The target is CheX from Bacillales, a phosphatase that removes the phosphoryl group from the chemotaxis regulator CheY. The site is a mostly helical surface, with a hydrophobic patch bordered by polar and charged side chains.

Target sequence: MSVKESTHITELLNATIKSINNVITMGNTISKPAIVEHTLHLNYGVLIGFVGEIKGKLIITGELEVFSMIGEKLFGMPLEGEMLKSFTGELGNMIAGGISTDIGNQGVEIDITSPTIIEGDSVLSGYKKGIQLQVQLDEAHHFELSLLIDD

Starting minibinder, 67 residues: SIRELLRKVFKVMFRALRKLREKNEPVKIKLRLKRGDGEIEVEAIVKNEEELKKLAKKVLEEVMEMQ

Here is the predicted structure of the unmutated complex.
């Protein structure tokens, strides 16, 4: 009997918090984790899948303005259009890659999928367990990160 | 595609930013992009985040101008 599968959520969550701080290298406050209800609403974001010993999805969502501001803070120019989408995709890729590396060092093997940009009013459902973190960058700007776990 | 080129640029710039913050040492950046008749080659050493921002802006603008 292996207890590791039943505790992977905690390890994944801790790896996520660490990865956010490593990639988002500007001041931020990360909320307590909250249960994602049966549906998740979003308008803009990036989806990256996990495959391997943990199966699920990483969803990073927020207003376009928030991701443009992150890009401007990190790289010195306002981003829009394809540049913003490419930035958002790579931001997600870096966060997911950091999670994969950290949890892999703990003996849990996963790979990540290529980022998929989500645009337009969308509703996600059908996941077994969802946990959300709110990442507050300043008084006016935040984004959400959701971990949607299949089992 | 232009999205794939931009992602390559951001990937290199993210890695450089991380190295600057973790090691607090100059970081060598080497990047080669080609699309149709256009080509961008970058080989530079950035000493800090401000130099990285300047380089990133220049490279991103050049990629947007390739086509």
């Amino acid at each position: 009997m292996s207890v590791k599968e039943s505790t992977h959520i905690t390890e994944l969550l801790n790896a996520t918090i660490k990865s956010i701080n490593n990639v988002i290298t500007m001041g931020n406050t990360i909320s307590k984790p909250a249960i994602v209800e049966h549906t998740l609403h979003l308008n803009y974001g990036v989806l990256i899948g996990f495959v391997g010993e943990i199966k699920g999805k990483l969803i990073i969502t927020g207003e376009l303005e928030v991701f443009s501001m992150i890009g401007e803070k990190l790289f010195g120019m306002p981003l829009e259009g394809e540049m913003l989408k490419s930035f958002t995709g790579e931001l997600g890729n870096m966060i997911a890659g950091g999670i994969s590396t950290d949890i892999g060092n703990q003996g849990v093997e996963i790979d990540i999928t290529s980022p998929t940009i989500i645009e337009g009013d969308s509703v996600l459902s059908g996941y077994k367990k969802g946990i959300q973190l709110q990442v507050q960058l300043d008084e006016a700007h935040h984004f959400e990160l959701s971990l949607l776990i299949d089992d | 595609s232009i999205r794939e080129l931009l992602r390559k640029v951001f990937k290199v710039m993210f890695r450089a930013l991380r190295k600057l913050r973790e090691k607090n040492e100059p970081v060598k950046i080497k990047l080669r992009l080609k699309r149709g008749d256009g080509e961008i080659e970058v080989e530079a050493i950035v000493k800090n985040e401000e130099e990285l921002k300047k380089l990133a802006k220049k490279v991103l603008e050049e990629v947007m101008e390739m086509q």

The target's patch includes L74, F75, M77, M83, F87 and M94, with the acidic E82 and E90 alongside. The binder meets it with two helices. Every structure and binding outcome here comes from computation, and none from measurement. Each mutant is built on and compared with the reference, the best design so far, which at first is the starting sequence.

What happens when F10V and R21L shorten two side chains on the binder's first helix?

Predicted binding is much weaker. Valine still touches the target's F75, F87 and E90, but not L79, M83 or S86, which the phenylalanine ring reaches. Leucine stays against the target's T25 without arginine's hydrogen bonds. An underfilled hydrophobic patch is a likely cause, though the two mutations are not separated.

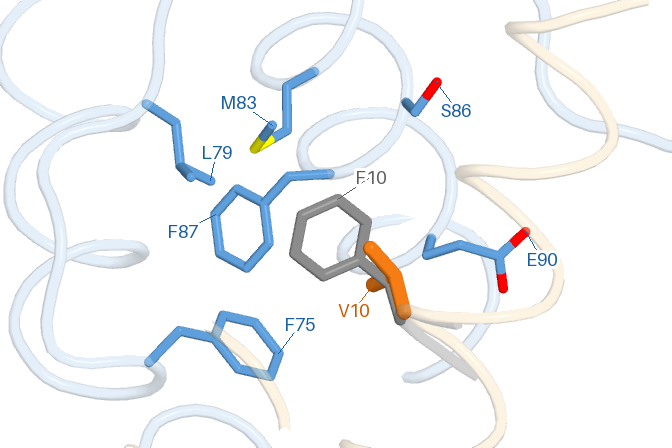
F10V is shown with the old side chain in gray, the new one in orange and target residues F75, L79, M83, S86, F87 and E90 in blue. Throughout, dashed lines are the polar contacts of just the one model drawn; the discussion ignores those that don't recur across predictions.

How does the same helix take K11M with F14Y?

Predicted binding is about the same, so the reference stays. Methionine remains against the target's E90 but cannot form lysine's salt bridge. The binder's F14 lies among target residues V23, L74, F75, F87, E90, L91 and M94, whereas tyrosine keeps only M94. The contacts do not explain why such losses cost so little.

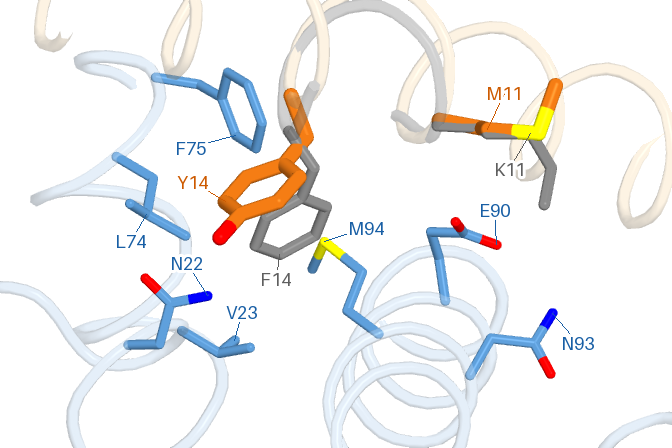
F14Y and K11M appear with target residues including V23, L74, F75, E90 and M94.

What if L17F is paired with R21L, further along that helix?

The pair is expected to hurt. Phenylalanine keeps the contact with the target's L74 and extends to T25, while the binder's position 21 again loses its hydrogen bonds to T25. Either that loss or the bulkier ring crowding the same loop could be responsible.

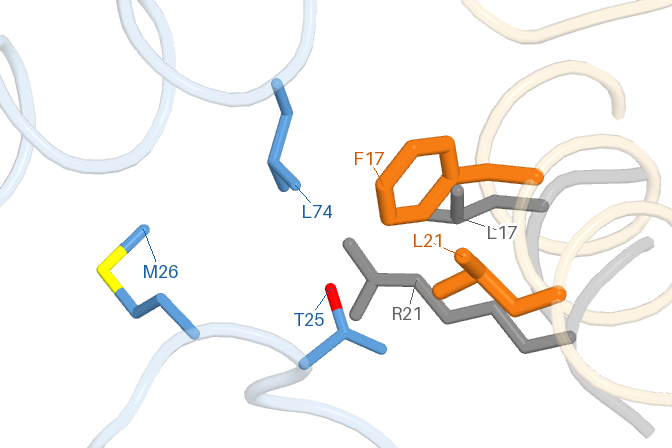
R21L and L17F are shown beside target residues T25, M26 and L74.

What comes of replacing two first-helix leucines, in L6E and L17A?

The complex is predicted to be about as stable as before, and neither mutation is kept. Glutamate loses contact with the target's E82, stays against M83 and gains a hydrogen bond to S86. Alanine gives up the target's L74 and only grazes T25, and the binder's R3 loses its bonds to target residues E82 and S86. The new hydrogen bond may offset some of this.

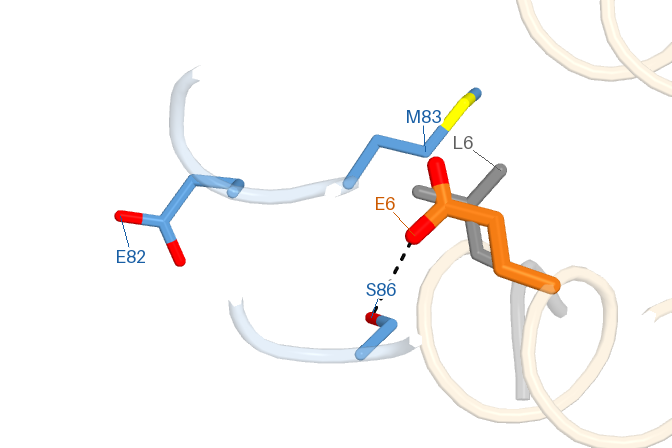
L6E is drawn with target residues E82, M83 and S86.

How does L17V fare alongside K53M in the second helix?

This mutant is predicted to destabilize the complex. The shorter valine only brushes the target's L74 and F75. Methionine keeps the target's F75 and G76 but loses L74 and the hydrogen bond to the backbone of K73, having no side-chain donor. Both changes plausibly loosen the hold around L74.

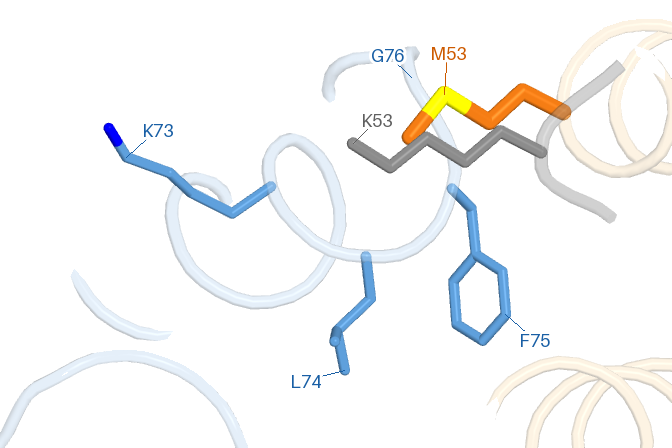
K53M is shown with target residues K73, L74, F75 and G76.

What do K11R and R18Q do on the first helix?

They are expected to help, and this mutant becomes the reference. Arginine preserves the salt bridge with the target's E90. At binder position 18, glutamine lightly touches target residues N22, V23 and M94, where arginine only skims N22. Arginine's broad charged group may suit E90, or a neutral amide may suit the patch's rim, but the contacts change too little to decide.

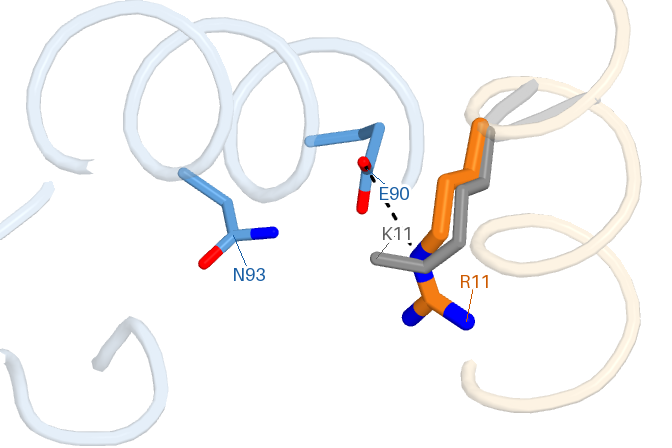
K11R appears beside target residues E90 and N93.

What follows from adding an arginine to each helix, with F14R and K57R?

Predicted binding becomes far weaker. Of the target residues surrounding the binder's F14, arginine retains only M94, and the binder's R7 loses its salt bridge with the target's E90. K57R preserves the contact with the target's M77. Since tyrosine loses the same contacts at position 14 without a clear penalty, the likelier problem is a charge facing hydrophobic surface.

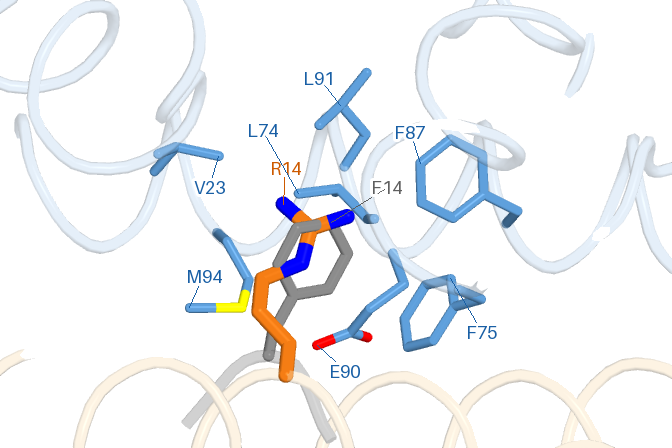
F14R is drawn with target residues V23, L74, F75, F87, E90, L91 and M94.

What about I2V and L6K, at the beginning of the first helix?

Together they are expected to hurt badly. Both positions lose contact with the target's E82, although lysine still meets M83 and S86, and the binder's R7 gains contact with the target's E90. Lysine forms no salt bridge with E82, so its charge may go uncompensated. The tolerated L6E also loses E82, but gains a hydrogen bond and leaves the binder's I2 in place.

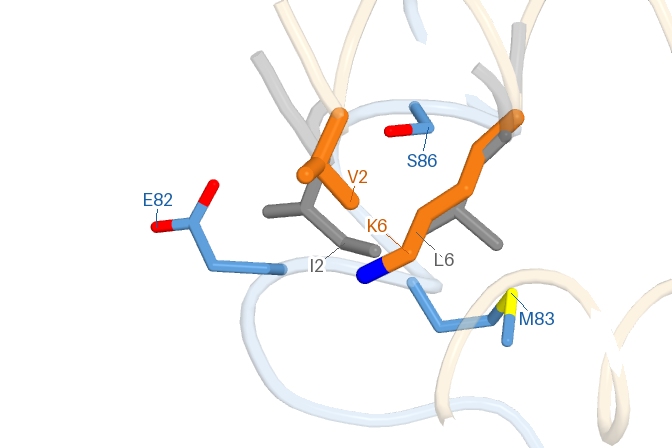
L6K and I2V are shown with target residues E82, M83 and S86.

How does the second helix respond to A56V and M66L?

The pair is predicted to stabilize the complex and is carried forward. The reference's alanine hardly reaches the target's F75, whereas valine rests against it, and the binder's L17 now meets that ring too. Position 66 has no steady target contact before or after. A closer hydrophobic fit around F75 is the natural inference, though M66L could act through the binder's fold.

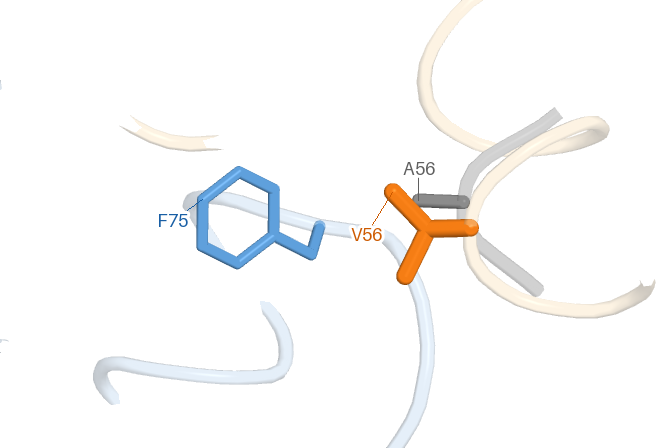
A56V is shown next to the target's F75.

What if Q18R and V56A restore two starting residues?

Predicted binding is weaker, so the binder keeps Q18 and V56. Arginine loses glutamine's light contacts with target residues N22, V23 and M94. Alanine still meets the target's F75 in this model, but has less surface to offer. At least one of Q18 and V56 therefore seems useful, without this mutant showing which.

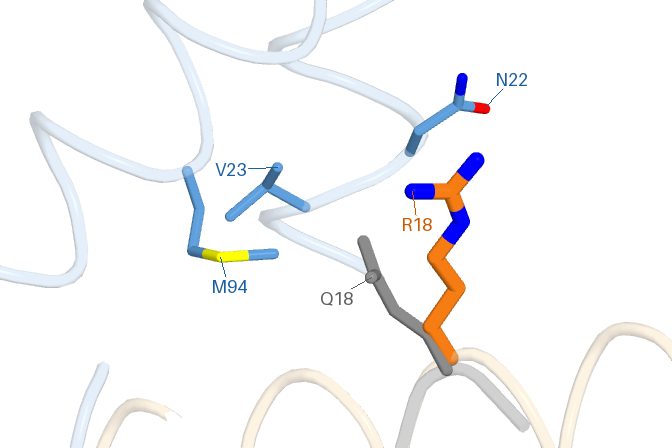
Q18R is drawn with target residues N22, V23 and M94.

What is the effect of the hydrophobic exchanges F14I and L17M?

They are expected to make little difference, and the reference stands. Isoleucine holds the target's F75, F87 and M94 but loses L74, E90 and L91, while methionine keeps L74 and loses F75. The binder's Q18 gains a hydrogen bond to the backbone of the target's N22, which may compensate. In this setting, position 14 apparently does not require a ring.

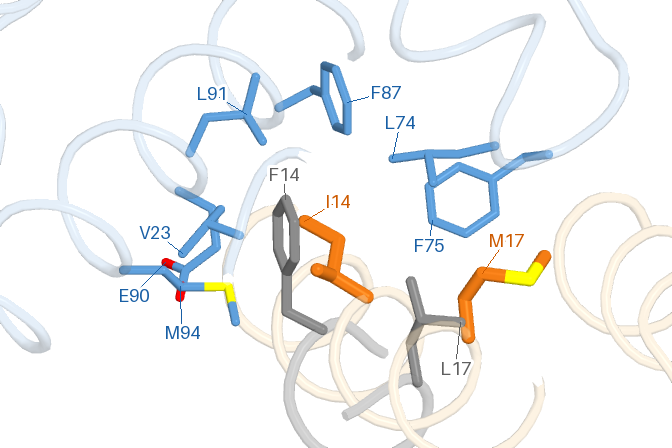
F14I and L17M appear with target residues V23, L74, F75, F87, E90, L91 and M94.

Where do R11H and R21V, removing two first-helix arginines, lead?

Predicted binding is stronger, making this the new reference. Histidine trades the salt bridge with the target's E90 for a hydrogen bond, and valine touches the target's T25 without hydrogen bonding. Nearby, the binder's F14 and R15 gain contacts with the target's V23 and M94 respectively, and its Q18 bonds to the backbone of the target's N22. Shorter side chains may let the helix settle better, though neither mutation can be credited alone.

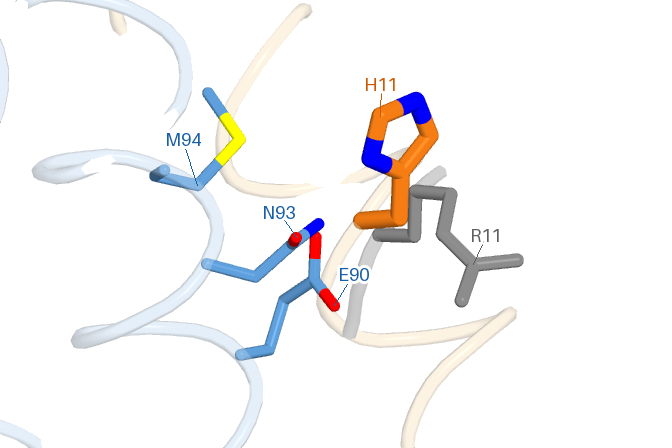
R11H is shown with target residues E90, N93 and M94.

Does it matter if R3P and R32T replace two more arginines?

Predicted binding hardly changes, and neither is adopted. Proline loses the salt bridge with the target's E82 but also removes a positive charge near K85, and the backbone hydrogen bond to S86 survives. Lost attraction and relieved repulsion may cancel, and proline is often tolerated in a helix's first turn. Binder position 32, on a strand, makes no steady target contact.

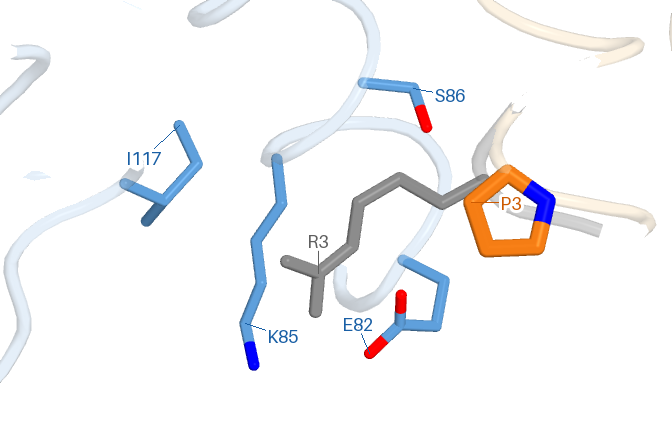
R3P is drawn with target residues E82, K85, S86 and I117.

And when R3P comes with K54A instead?

The expected effect is again neutral, leaving the reference unchanged. Proline keeps only the backbone hydrogen bond to the target's S86, and position 54 on the second helix has no lasting target contact as either residue. Together, the two mutants suggest that the binder's R3 side chain is dispensable.

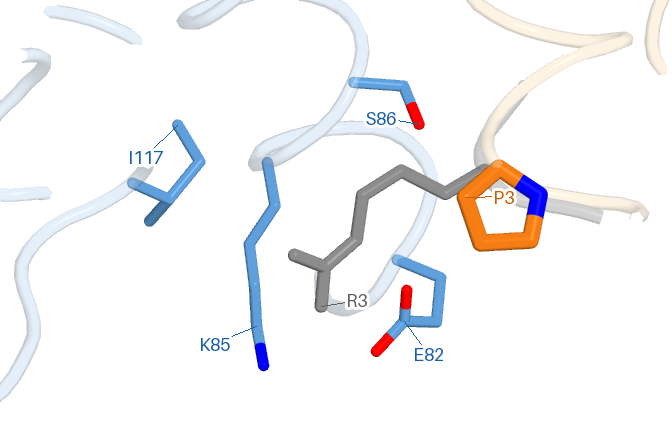
R3P appears beside the target's E82, K85, S86 and I117.

What does a threonine in each helix do, through H11T and K53T?

This is predicted to destabilize the complex greatly. The binder's T11 still hydrogen bonds to the target's E90 but no longer lies snugly against it. T53 keeps the target's F75 and G76 while losing the backbone bond to K73. The binder's R3 and L52 also lose the target's K85 and F75 respectively. Threonine may be too short at either position, and the missing K73 bond echoes K53M.

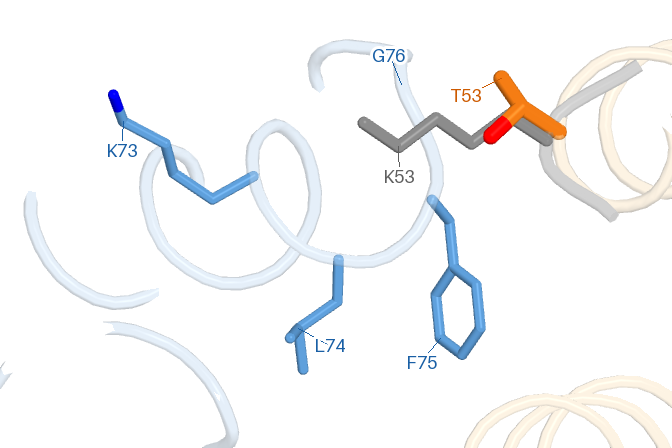
K53T is shown with target residues K73, L74, F75 and G76.

How do the larger side chains of F14Y and M64W fare?

They are expected to hurt. This time tyrosine keeps phenylalanine's target contacts except E90. Tryptophan, late in the second helix, touches the target's E82 as well as M83. The binder's R7 shifts from the target's S86 toward E90, and its L52 loses the target's F75. Added bulk may disturb the fit, and the earlier neutral mutant with F14Y casts some suspicion on M64W.

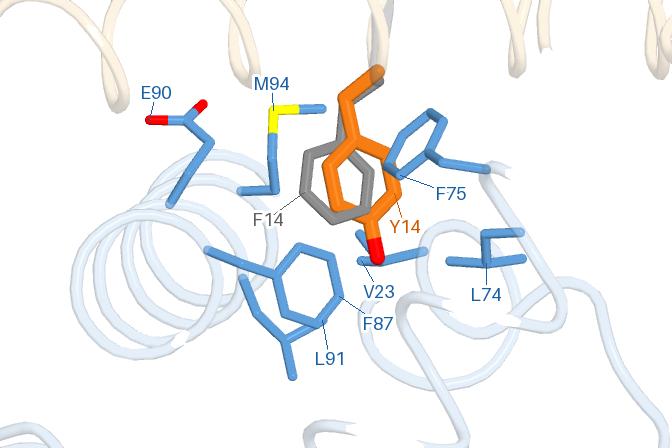
F14Y is drawn with target residues V23, L74, F75, F87, E90, L91 and M94.

What happens when L6Q and F10N put amides on the first helix?

Predicted binding is far weaker, and the binder cannot be placed reliably on the target, so the new contacts are unknown. In the reference, L6 meets the target's E82, M83 and S86, while F10 meets its F75, L79, S86, F87 and E90. Polar amides are probably poor substitutes for this hydrophobic cover, particularly at position 10, since position 6 accepts glutamate in an earlier mutant.

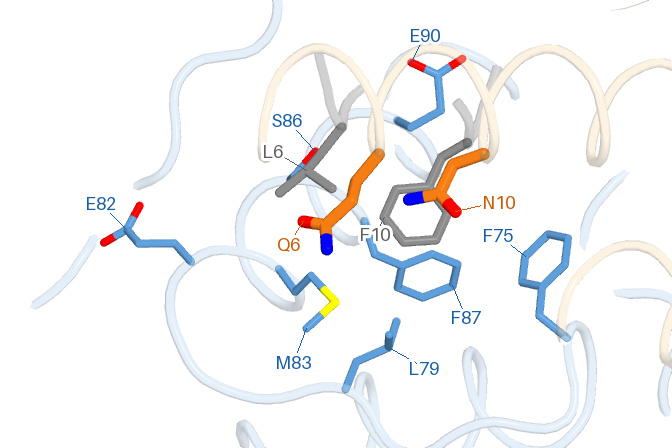
F10N and L6Q are shown with target residues F75, L79, E82, M83, S86, F87 and E90.

What about making the binder less positive, with R3G and K57D?

Predicted stability is essentially unchanged, and the reference is retained. Glycine, like proline, keeps just the backbone hydrogen bond to the target's S86. On the second helix, aspartate only skims the target's M77, which the longer lysine lies against. Neither original side chain appears essential.

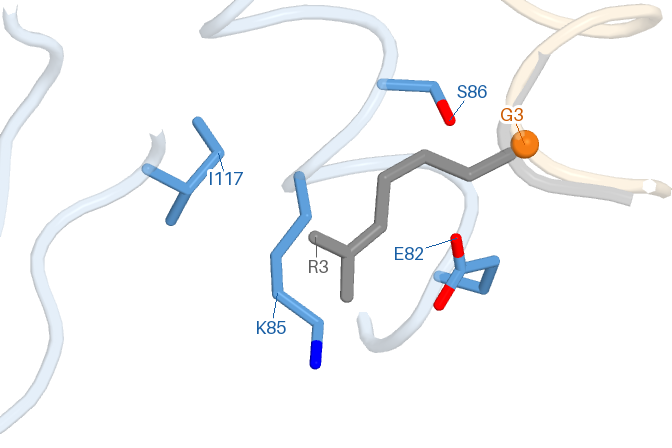
R3G appears with target residues E82, K85, S86 and I117.

Which design comes out best overall?

It carries K11H, R18Q, R21V, A56V and M66L, and its predicted binding is much stronger than that of the start, with a confidently modelled interface.

Its sequence is: SIRELLRKVFHVMFRALQKLVEKNEPVKIKLRLKRGDGEIEVEAIVKNEEELKKLVKKVLEEVMELQ

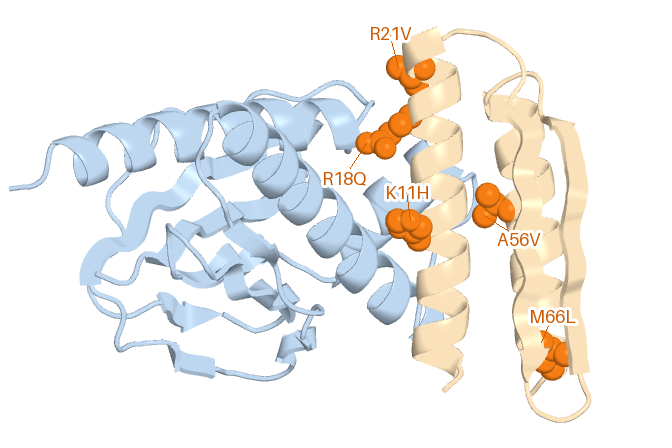
The whole final complex shows the target in pale blue, the binder in pale orange and the side chains that differ from the start as orange spheres.

What does this target want from a binder?

The predictions favor a hydrophobic center, with the binder's F10 and F14 covering the target's F75 and F87, and its L17 and V56 closing around that same F75. Position 10 seems to need a large nonpolar side chain, while position 14 can accept isoleucine in a suitable setting. Around the center, they favor H11 hydrogen bonding to the target's E90, Q18 and K53 bonding to the target backbone at N22 and K73, and a compact V21 against the target's T25. Binder positions 3, 32, 54 and 57 look permissive.

The predictions argue against small or polar residues at binder position 10, arginine at 14, lysine at 6, tryptophan at 64 and loss of the hydrogen bond from 53. Because the mutations come in pairs, each of these single-position preferences remains an inference.